Interviewer: The target is a nuclear transport factor 2 family protein from Actinomycetes.

Target sequence: MTTTEIQNTERVTKIFEAFGRGDVAYILDQLADDARFVSHLDPVVPWAGEFSGKDNVARFFQALGGSVDVTDHPVNAVVAQDDTVVAMGDVSFSVRETGKIGSSSWVYIFKLANGQVHSYDQFNDPGLAEAFR

Starting nanobody sequence: QVQLQESGGGLVQAGGSLRLSCTTSGLTSSIEELSWFRQAPGEEREFVGAIDNSDGKTDYADSVKGRFTISRDNAKNTFYLQMNSLKTEDTAVYYCAARRKFNFGNGKDYDYWGQGTQVTVSS

This is the structural model for those sequences.
């Protein structure tokens, strides 16, 4: 791995650590001002769709935290190439409104430049959206 | 969702000891941290101490270090505040609280609170 790929992996790893403790301020500080978060999910999921800019990314996290209680979020693998970091793992949760238990595999794709995240694309298996039906 | 219930409060003489219990129920696997707070009349709620739900590490306010100890009994879904060498200044309503894992901007505060239990330390 190049020096840039090592640094990008370390930054993404710290983002996952902050995610686990709910430190949204830290995550927002890692983003470019115009960073774009896209959740490629059915609109039944409260944090589905596109969130551009730090204020909207904060709303992404508010929707997530307001709608589910996450019980586990293991990161199973992380691979880096050039400006891209791909992480893969699983999530387990309960839907706050209904108590319904859900789980999903996920793939998160980060693109970085100059030590900042410019884009994040989230993909999940259908189990995530099914918990909201 | 998590429910918390305190017990064990009461009247105790200064220099004495008291153990508070907080029983947890519901989705307890979603909890990152369990904590004790206290509030005297006319004052703000004050952090007393916390225990990390995964590794059991504890943290305490300076005013109680060395006198108070937090512990857990996983079999009973209960955590405790052992209060020793009590002072009249420890008189307060004591609350247990829980912060969930992945607490995203719903507040940096605790998500779940008990109803409180009165501790009164007489001189």
């Amino acid at each position: 791995m190049t020096t840039t790929e090592i640094q990008n992996t370390e930054r993404v790893t710290k983002i996952f650590e902050a995610f686990g403790r709910g430190d949204v301020a830290y995550i927002l500080d890692q983003l470019a001002d115009d960073a774009r978060f896209v959740s490629h999910l059915d609109p039944v999921v409260p944090w589905a769709g596109e969130f551009s800019g730090k204020d909207n990314v904060a709303r992404f996290f508010q929707a997530l935290g307001g709608s589910v209680d996450v019980t586990d979020h293991p990161v199973n693998a992380v691979v880096a190439q050039d400006d891209t970091v791909v992480a893969m793992g699983d999530v387990s949760f309960s839907v706050r409104e209904t108590g319904k238990i859900g789980s999903s595999s996920w793939v998160y794709i980060f693109k970085l430049a100059n030590g900042q995240v410019h884009s994040y694309d989230q993909f999940n298996d259908p189990g995530l959206a099914e918990a909201f039906r | 969702q998590v429910q918390l219930q305190e017990s064990g409060g009461g009247l105790v003489q200064a220099g004495g000891s008291l153990r508070l219990s907080c029983t947890t129920s519901g989705l307890t696997s979603s909890i990152e941290e369990l904590s004790w707070f206290r509030q005297a009349p006319g004052e703000e709620r004050e952090f007393v101490g916390a225990i990390d739900n995964s590794d059991g590490k504890t943290d305490y306010a300076d005013s109680v270090k060395g006198r108070f100890t937090i512990s857990r009994d996983n079999a009973k879904n209960t955590f405790y505040l052992q209060m020793n060498s009590l002072k009249t200044e420890d008189t307060a309503v004591y609350y247990c609280a829980a912060r969930r894992k992945f607490n995203f901007g719903n507040g940096k505060d605790y998500d779940y609170w008990g109803q409180g239990t009165q501790v009164t330390v007489s001189s």

Designer: All structures and effects here are computed rather than measured, with each outcome drawn from comparing predicted interfaces.

Interviewer: Numbering sequentially along each chain, the first mutant has Leu27 to Ser and Ser29 to Leu, in the nanobody's CDR1. What happens?

Designer: It scores about level with the start, which remains the running best. The model cannot place either version reliably on the target, so there are no contacts to compare.

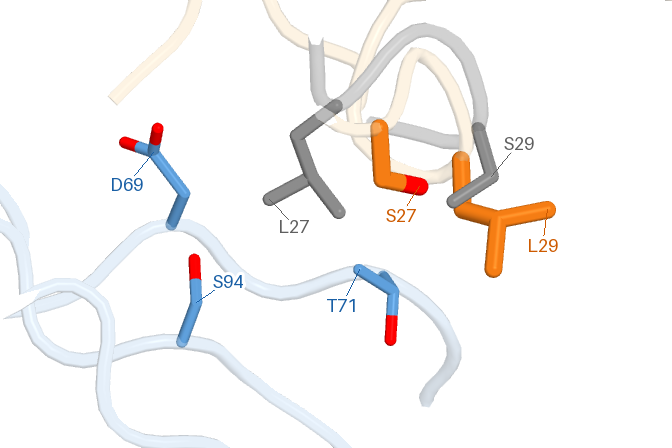
Leu27 to Ser and Ser29 to Leu near target Asp69, Thr71 and Ser94, with old side chains gray, new ones orange and target residues blue. In every panel, a dashed line is a polar contact in that particular model; the discussion ignores those that don't recur across predictions.

Interviewer: What about Arg100 to Asp, in CDR3?

Designer: Predicted affinity is lower, so Arg100 stays. The mutation reverses a charge, but with both poses uncertain, I can't tie the loss to a target residue.

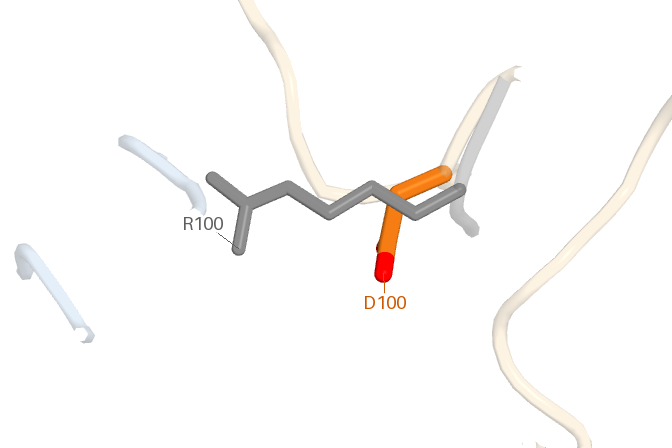
Arg100 to Asp, with the old binder laid onto the new pose and no target residue close enough to draw.

Interviewer: And Phe104 to Val, in the same loop?

Designer: That scores below the start. A large aromatic ring gives way to a short branched side chain, though neither design docks clearly enough to show what is lost.

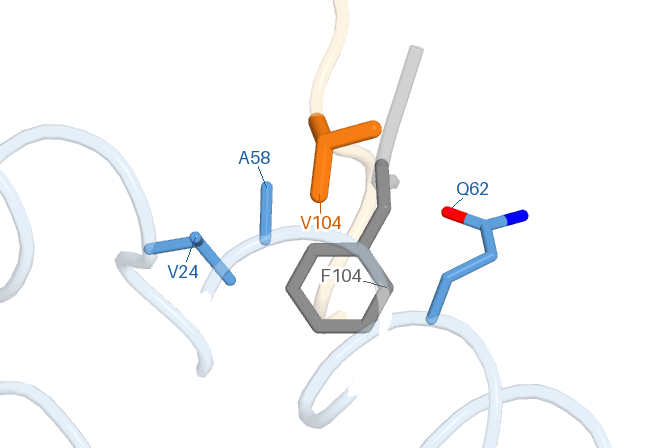
Phe104 to Val near target Val24, Ala58 and Gln62, with the old binder laid onto the new pose.

Interviewer: How does Phe104 to Met compare?

Designer: It is also less likely to bind than the start, by the model. The pose stays unresolved, but methionine is long and nonpolar, which suggests that hydrophobicity alone doesn't replace the ring.

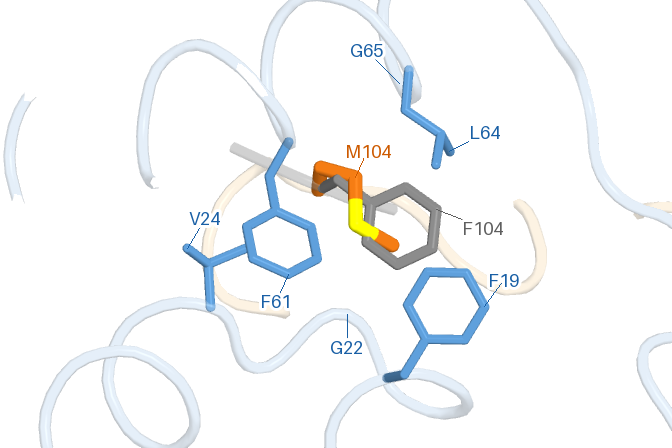
Phe104 to Met among target Phe19, Val24, Phe61 and Leu64.

Interviewer: What does Asn103 to Asp do?

Designer: Predicted affinity is essentially unchanged, and Asn103 is retained. This CDR3 mutation adds a negative charge at similar size, and the placement remains uncertain.

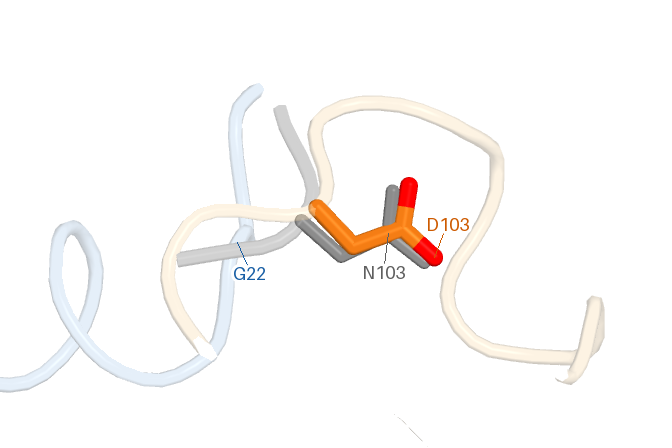
Asn103 to Asp beside target Gly22.

Interviewer: Suppose Arg100 to Tyr comes with Phe104 to Leu?

Designer: The pair scores below the start. It removes both a positive charge and a phenyl ring, and I have no dependable contacts or way to divide the blame.

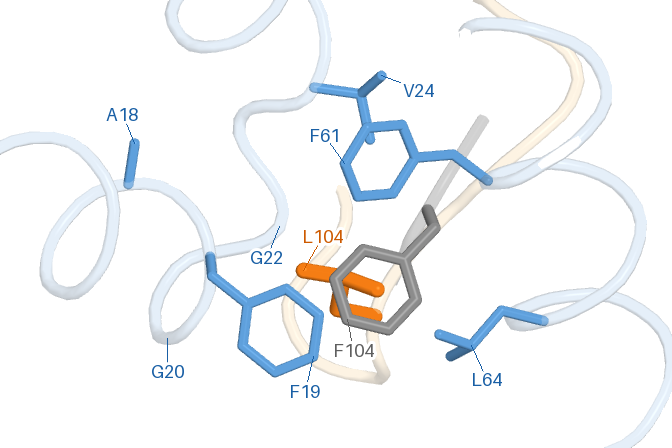
Phe104 to Leu near target Phe19, Val24, Phe61 and Leu64.

Interviewer: And Ser30 to Val in CDR1, together with Phe104 to Pro?

Designer: Predicted affinity is lower, so the start is still the running best. Proline removes the ring and constrains the backbone, but valine could contribute too, and no trustworthy pose emerges to explain it.

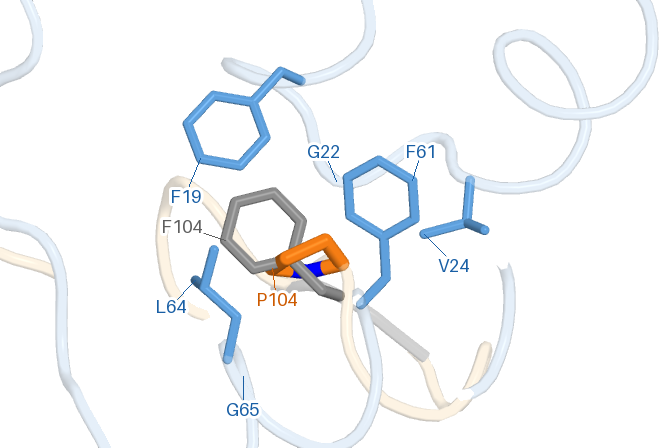
Phe104 to Pro near target Phe19, Val24, Phe61 and Leu64.

Interviewer: What comes of Phe102 to Tyr, in CDR3?

Designer: Predicted affinity is higher, and this becomes the running best. Where the phenylalanine version had no settled position, Tyr102 now lies against target Phe19, Gly20 and the stretch from Val70 to His73. Its backbone hydrogen-bonds to that of Gly20, and it makes another hydrogen bond to the backbone of His73.

The only added group is a hydroxyl. I infer that it gives the ring a polar anchor at His73, helping fix the loop in one place.

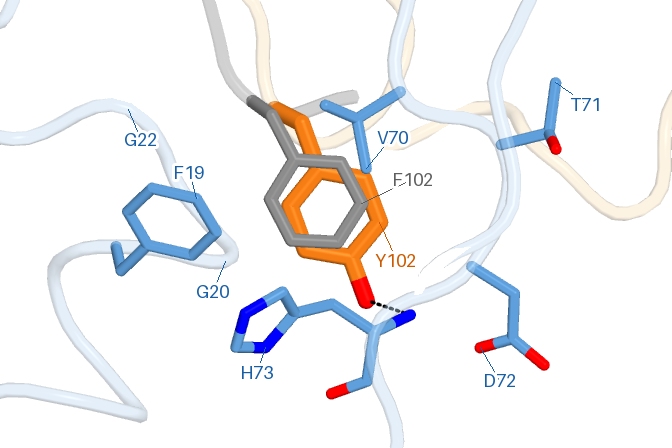
Phe102 to Tyr with target Phe19, Gly20, Val70, Thr71, Asp72 and His73.

Interviewer: With Tyr102 in place, what about Ser30 to Ile and Glu32 to Leu, both in CDR1?

Designer: Together they score above the running best, and both are carried forward. Ser30 had no consistent contact, whereas Ile30 rests on target Thr71, which the nanobody's Leu27 now reaches too. Leu32 lies against target Arg21, as the glutamate did. Elsewhere, the nanobody's Arg99 loses a hydrogen bond to the Arg21 backbone, and its Arg100 is no longer close to the like charge of target Arg96.

Threonine's methyl group and the aliphatic stem of arginine can both suit nonpolar partners. Added packing and reduced repulsion may explain the gain, but neither mutation can take the credit alone.

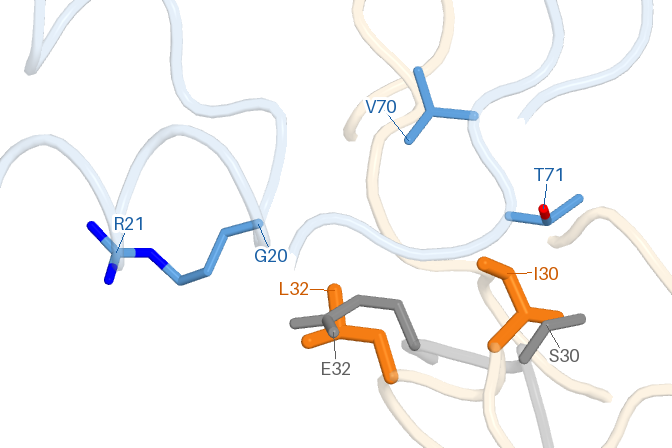
Ser30 to Ile and Glu32 to Leu with target Gly20, Arg21, Val70 and Thr71.

Interviewer: How does Tyr102 to Leu fare?

Designer: It is far less likely to bind, by the model, so tyrosine stays. The pose becomes unreliable, leaving no assurance of the packing around target Phe19 and Val70 or the bonds to Gly20 and His73. Leucine lacks both ring and hydroxyl. Since phenylalanine also trails tyrosine, this site seems to want more than nonpolar bulk.

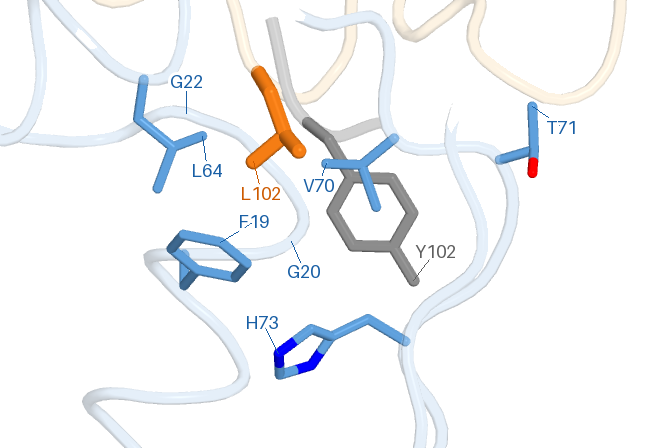
Tyr102 to Leu near target Phe19, Gly20, Val70 and His73.

Interviewer: What about Gly105 to Leu, further along CDR3?

Designer: Predicted affinity is higher, making this the running best. Glycine made no lasting contact, while Leu105 settles against Gln62, Gly65 and Gly66 on a target helix. Those glycines have no side chains and leave the helix surface open, so leucine plausibly covers an area that was going unused.

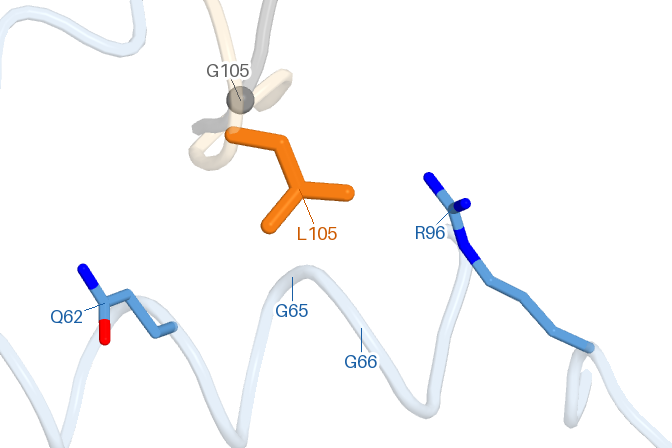
Gly105 to Leu with target Gln62, Gly65, Gly66 and Arg96.

Interviewer: On that background, what does Phe104 to Gln do?

Designer: It scores far below the running best. Phe104 nestles among target Phe19, Gly22, Val24, Phe61, Leu64 and Gly65, and with glutamine the model can no longer position the nanobody with confidence. A polar amide is probably a poor match for this hydrophobic patch. The earlier losses with valine and methionine suggest that the ring's flat shape matters as well.

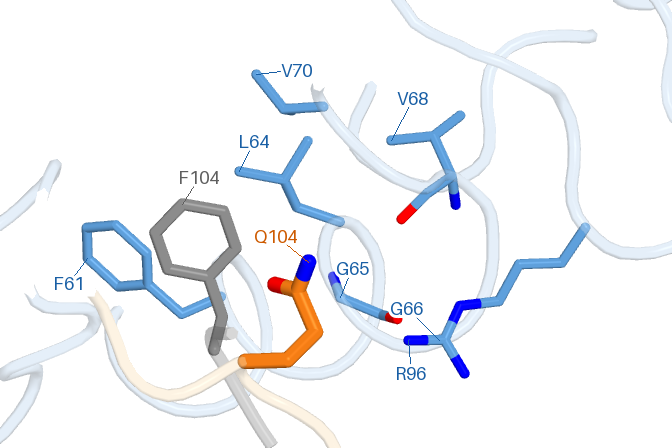
Phe104 to Gln near target Phe61, Leu64, Gly65 and Val70, with the mutant laid onto the earlier design's pose.

Interviewer: And Arg99 to Val, also in CDR3?

Designer: Predicted affinity is lower, and the arginine is kept. Arg99 only grazes target Arg21, and valine has no persistent contact. So small a difference doesn't really explain the loss; Arg99 might help shape the loop.

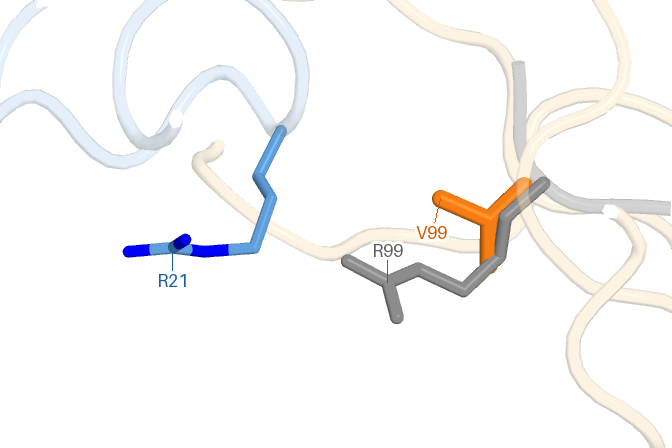
Arg99 to Val near target Arg21.

Interviewer: What happens with Arg100 to Gly?

Designer: The model makes this mutant much less likely to bind. Arg100 forms a salt bridge with target Asp69 and a hydrogen bond to the backbone of Val70, both on a strand. Glycine has no side chain to reach them, and the docking becomes uncertain. A long, positively charged hydrogen-bond donor seems to be needed, which also fits the earlier loss with aspartate.

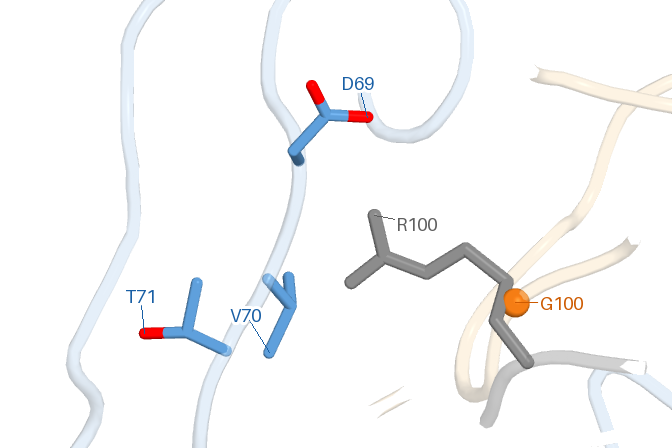
Arg100 to Gly with target Asp69, Val70 and Thr71.

Interviewer: How about two CDR3 mutations, Lys101 to Tyr and Phe104 to Trp?

Designer: Predicted affinity is far lower, and neither is kept. Lys101 only brushed target Gly20, whereas Tyr101 sits against it. Trp104 retains the phenylalanine's partners, reaches Val70 and adds a hydrogen bond to the backbone of Phe19.

These richer contacts don't account for the drop. The larger rings might strain the loop, or losing lysine's charge might matter, but the two mutations can't be separated.

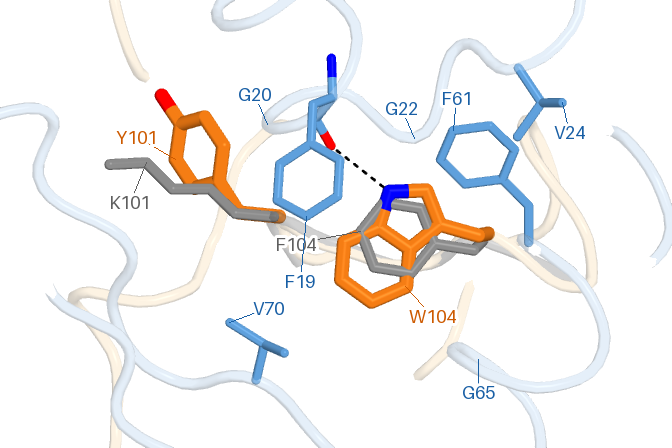
Lys101 to Tyr and Phe104 to Trp with target Phe19, Gly20, Val24, Phe61 and Val70.

Interviewer: What does Leu34 to Val do, in CDR1?

Designer: It scores above the running best and takes its place. Neither side chain keeps in contact with the target, so the interface offers no direct explanation. The smaller residue may alter the nanobody's internal packing and the way its loops sit.

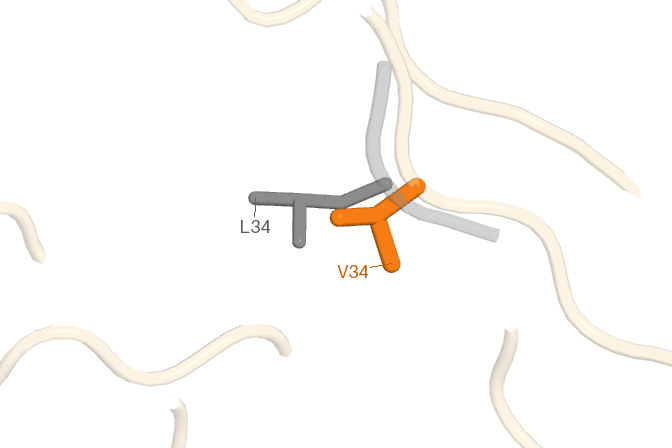
Leu34 to Val, with no target residue close enough to draw.

Interviewer: And Gly107 to Pro, in CDR3?

Designer: That scores far below the running best, so glycine stays. Gly107 skims target Arg21 and Gly22, and with proline no dependable pose remains. Such light contact seems too little to explain the loss. Glycine can adopt backbone angles closed to proline, so the loop may need that freedom to present its other side chains.

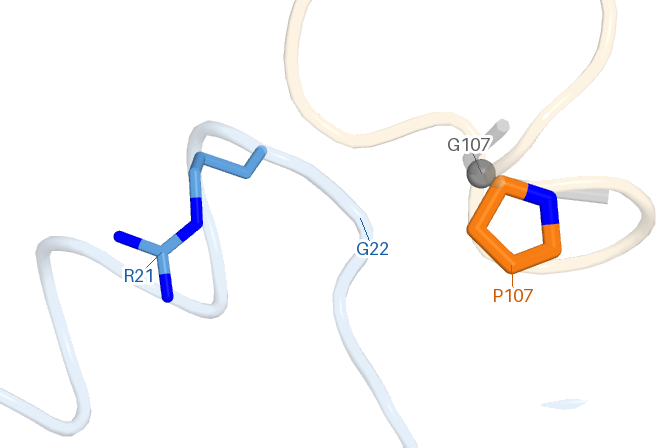
Gly107 to Pro near target Arg21 and Gly22, with the mutant laid onto the earlier design's pose.

Interviewer: Which design is best overall?

Designer: The one carrying Ser30 to Ile, Glu32 to Leu, Leu34 to Val, Phe102 to Tyr and Gly105 to Leu. Its predicted affinity is far higher than the start's, and the model is confident about its interface.

Final sequence: QVQLQESGGGLVQAGGSLRLSCTTSGLTSIILEVSWFRQAPGEEREFVGAIDNSDGKTDYADSVKGRFTISRDNAKNTFYLQMNSLKTEDTAVYYCAARRKYNFLNGKDYDYWGQGTQVTVSS

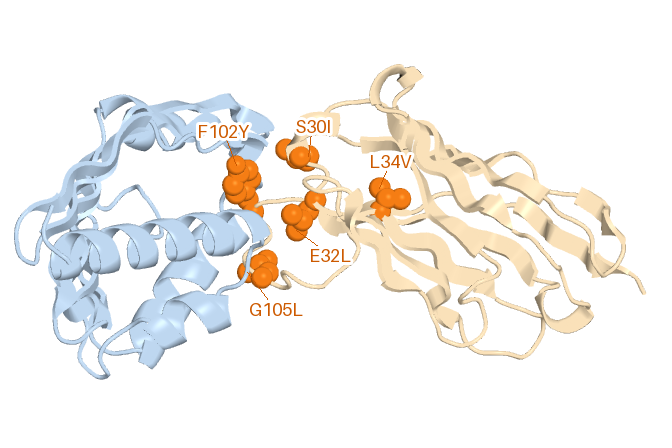
The whole final complex, with the target pale blue, the binder pale orange and side chains that differ from the start as orange spheres.

Interviewer: What does this target want from a binder?

Designer: The predictions favor an interface carried mainly by CDR3. They prefer arginine at nanobody position 100 to pair with target Asp69, and tyrosine at 102 to pack between Phe19 and the Val70 stretch while bonding to the His73 backbone. Phenylalanine at 104 suits the hydrophobic patch of Phe19, Val24, Phe61 and Leu64, and leucine at 105 covers the helix around Gly65 and Gly66.

In CDR1, the favored design has nonpolar side chains at the interface, with Leu27 and Ile30 on target Thr71 and Leu32 on Arg21, though their separate contributions are unknown. Val34 and Arg99 are also preferred, for reasons the contacts leave open.

The predictions argue against removing or reversing the charge at 100, dropping the hydroxyl or ring at 102, putting aliphatic or polar residues at 104, enlarging 101 and 104 together, and stiffening 107 with proline.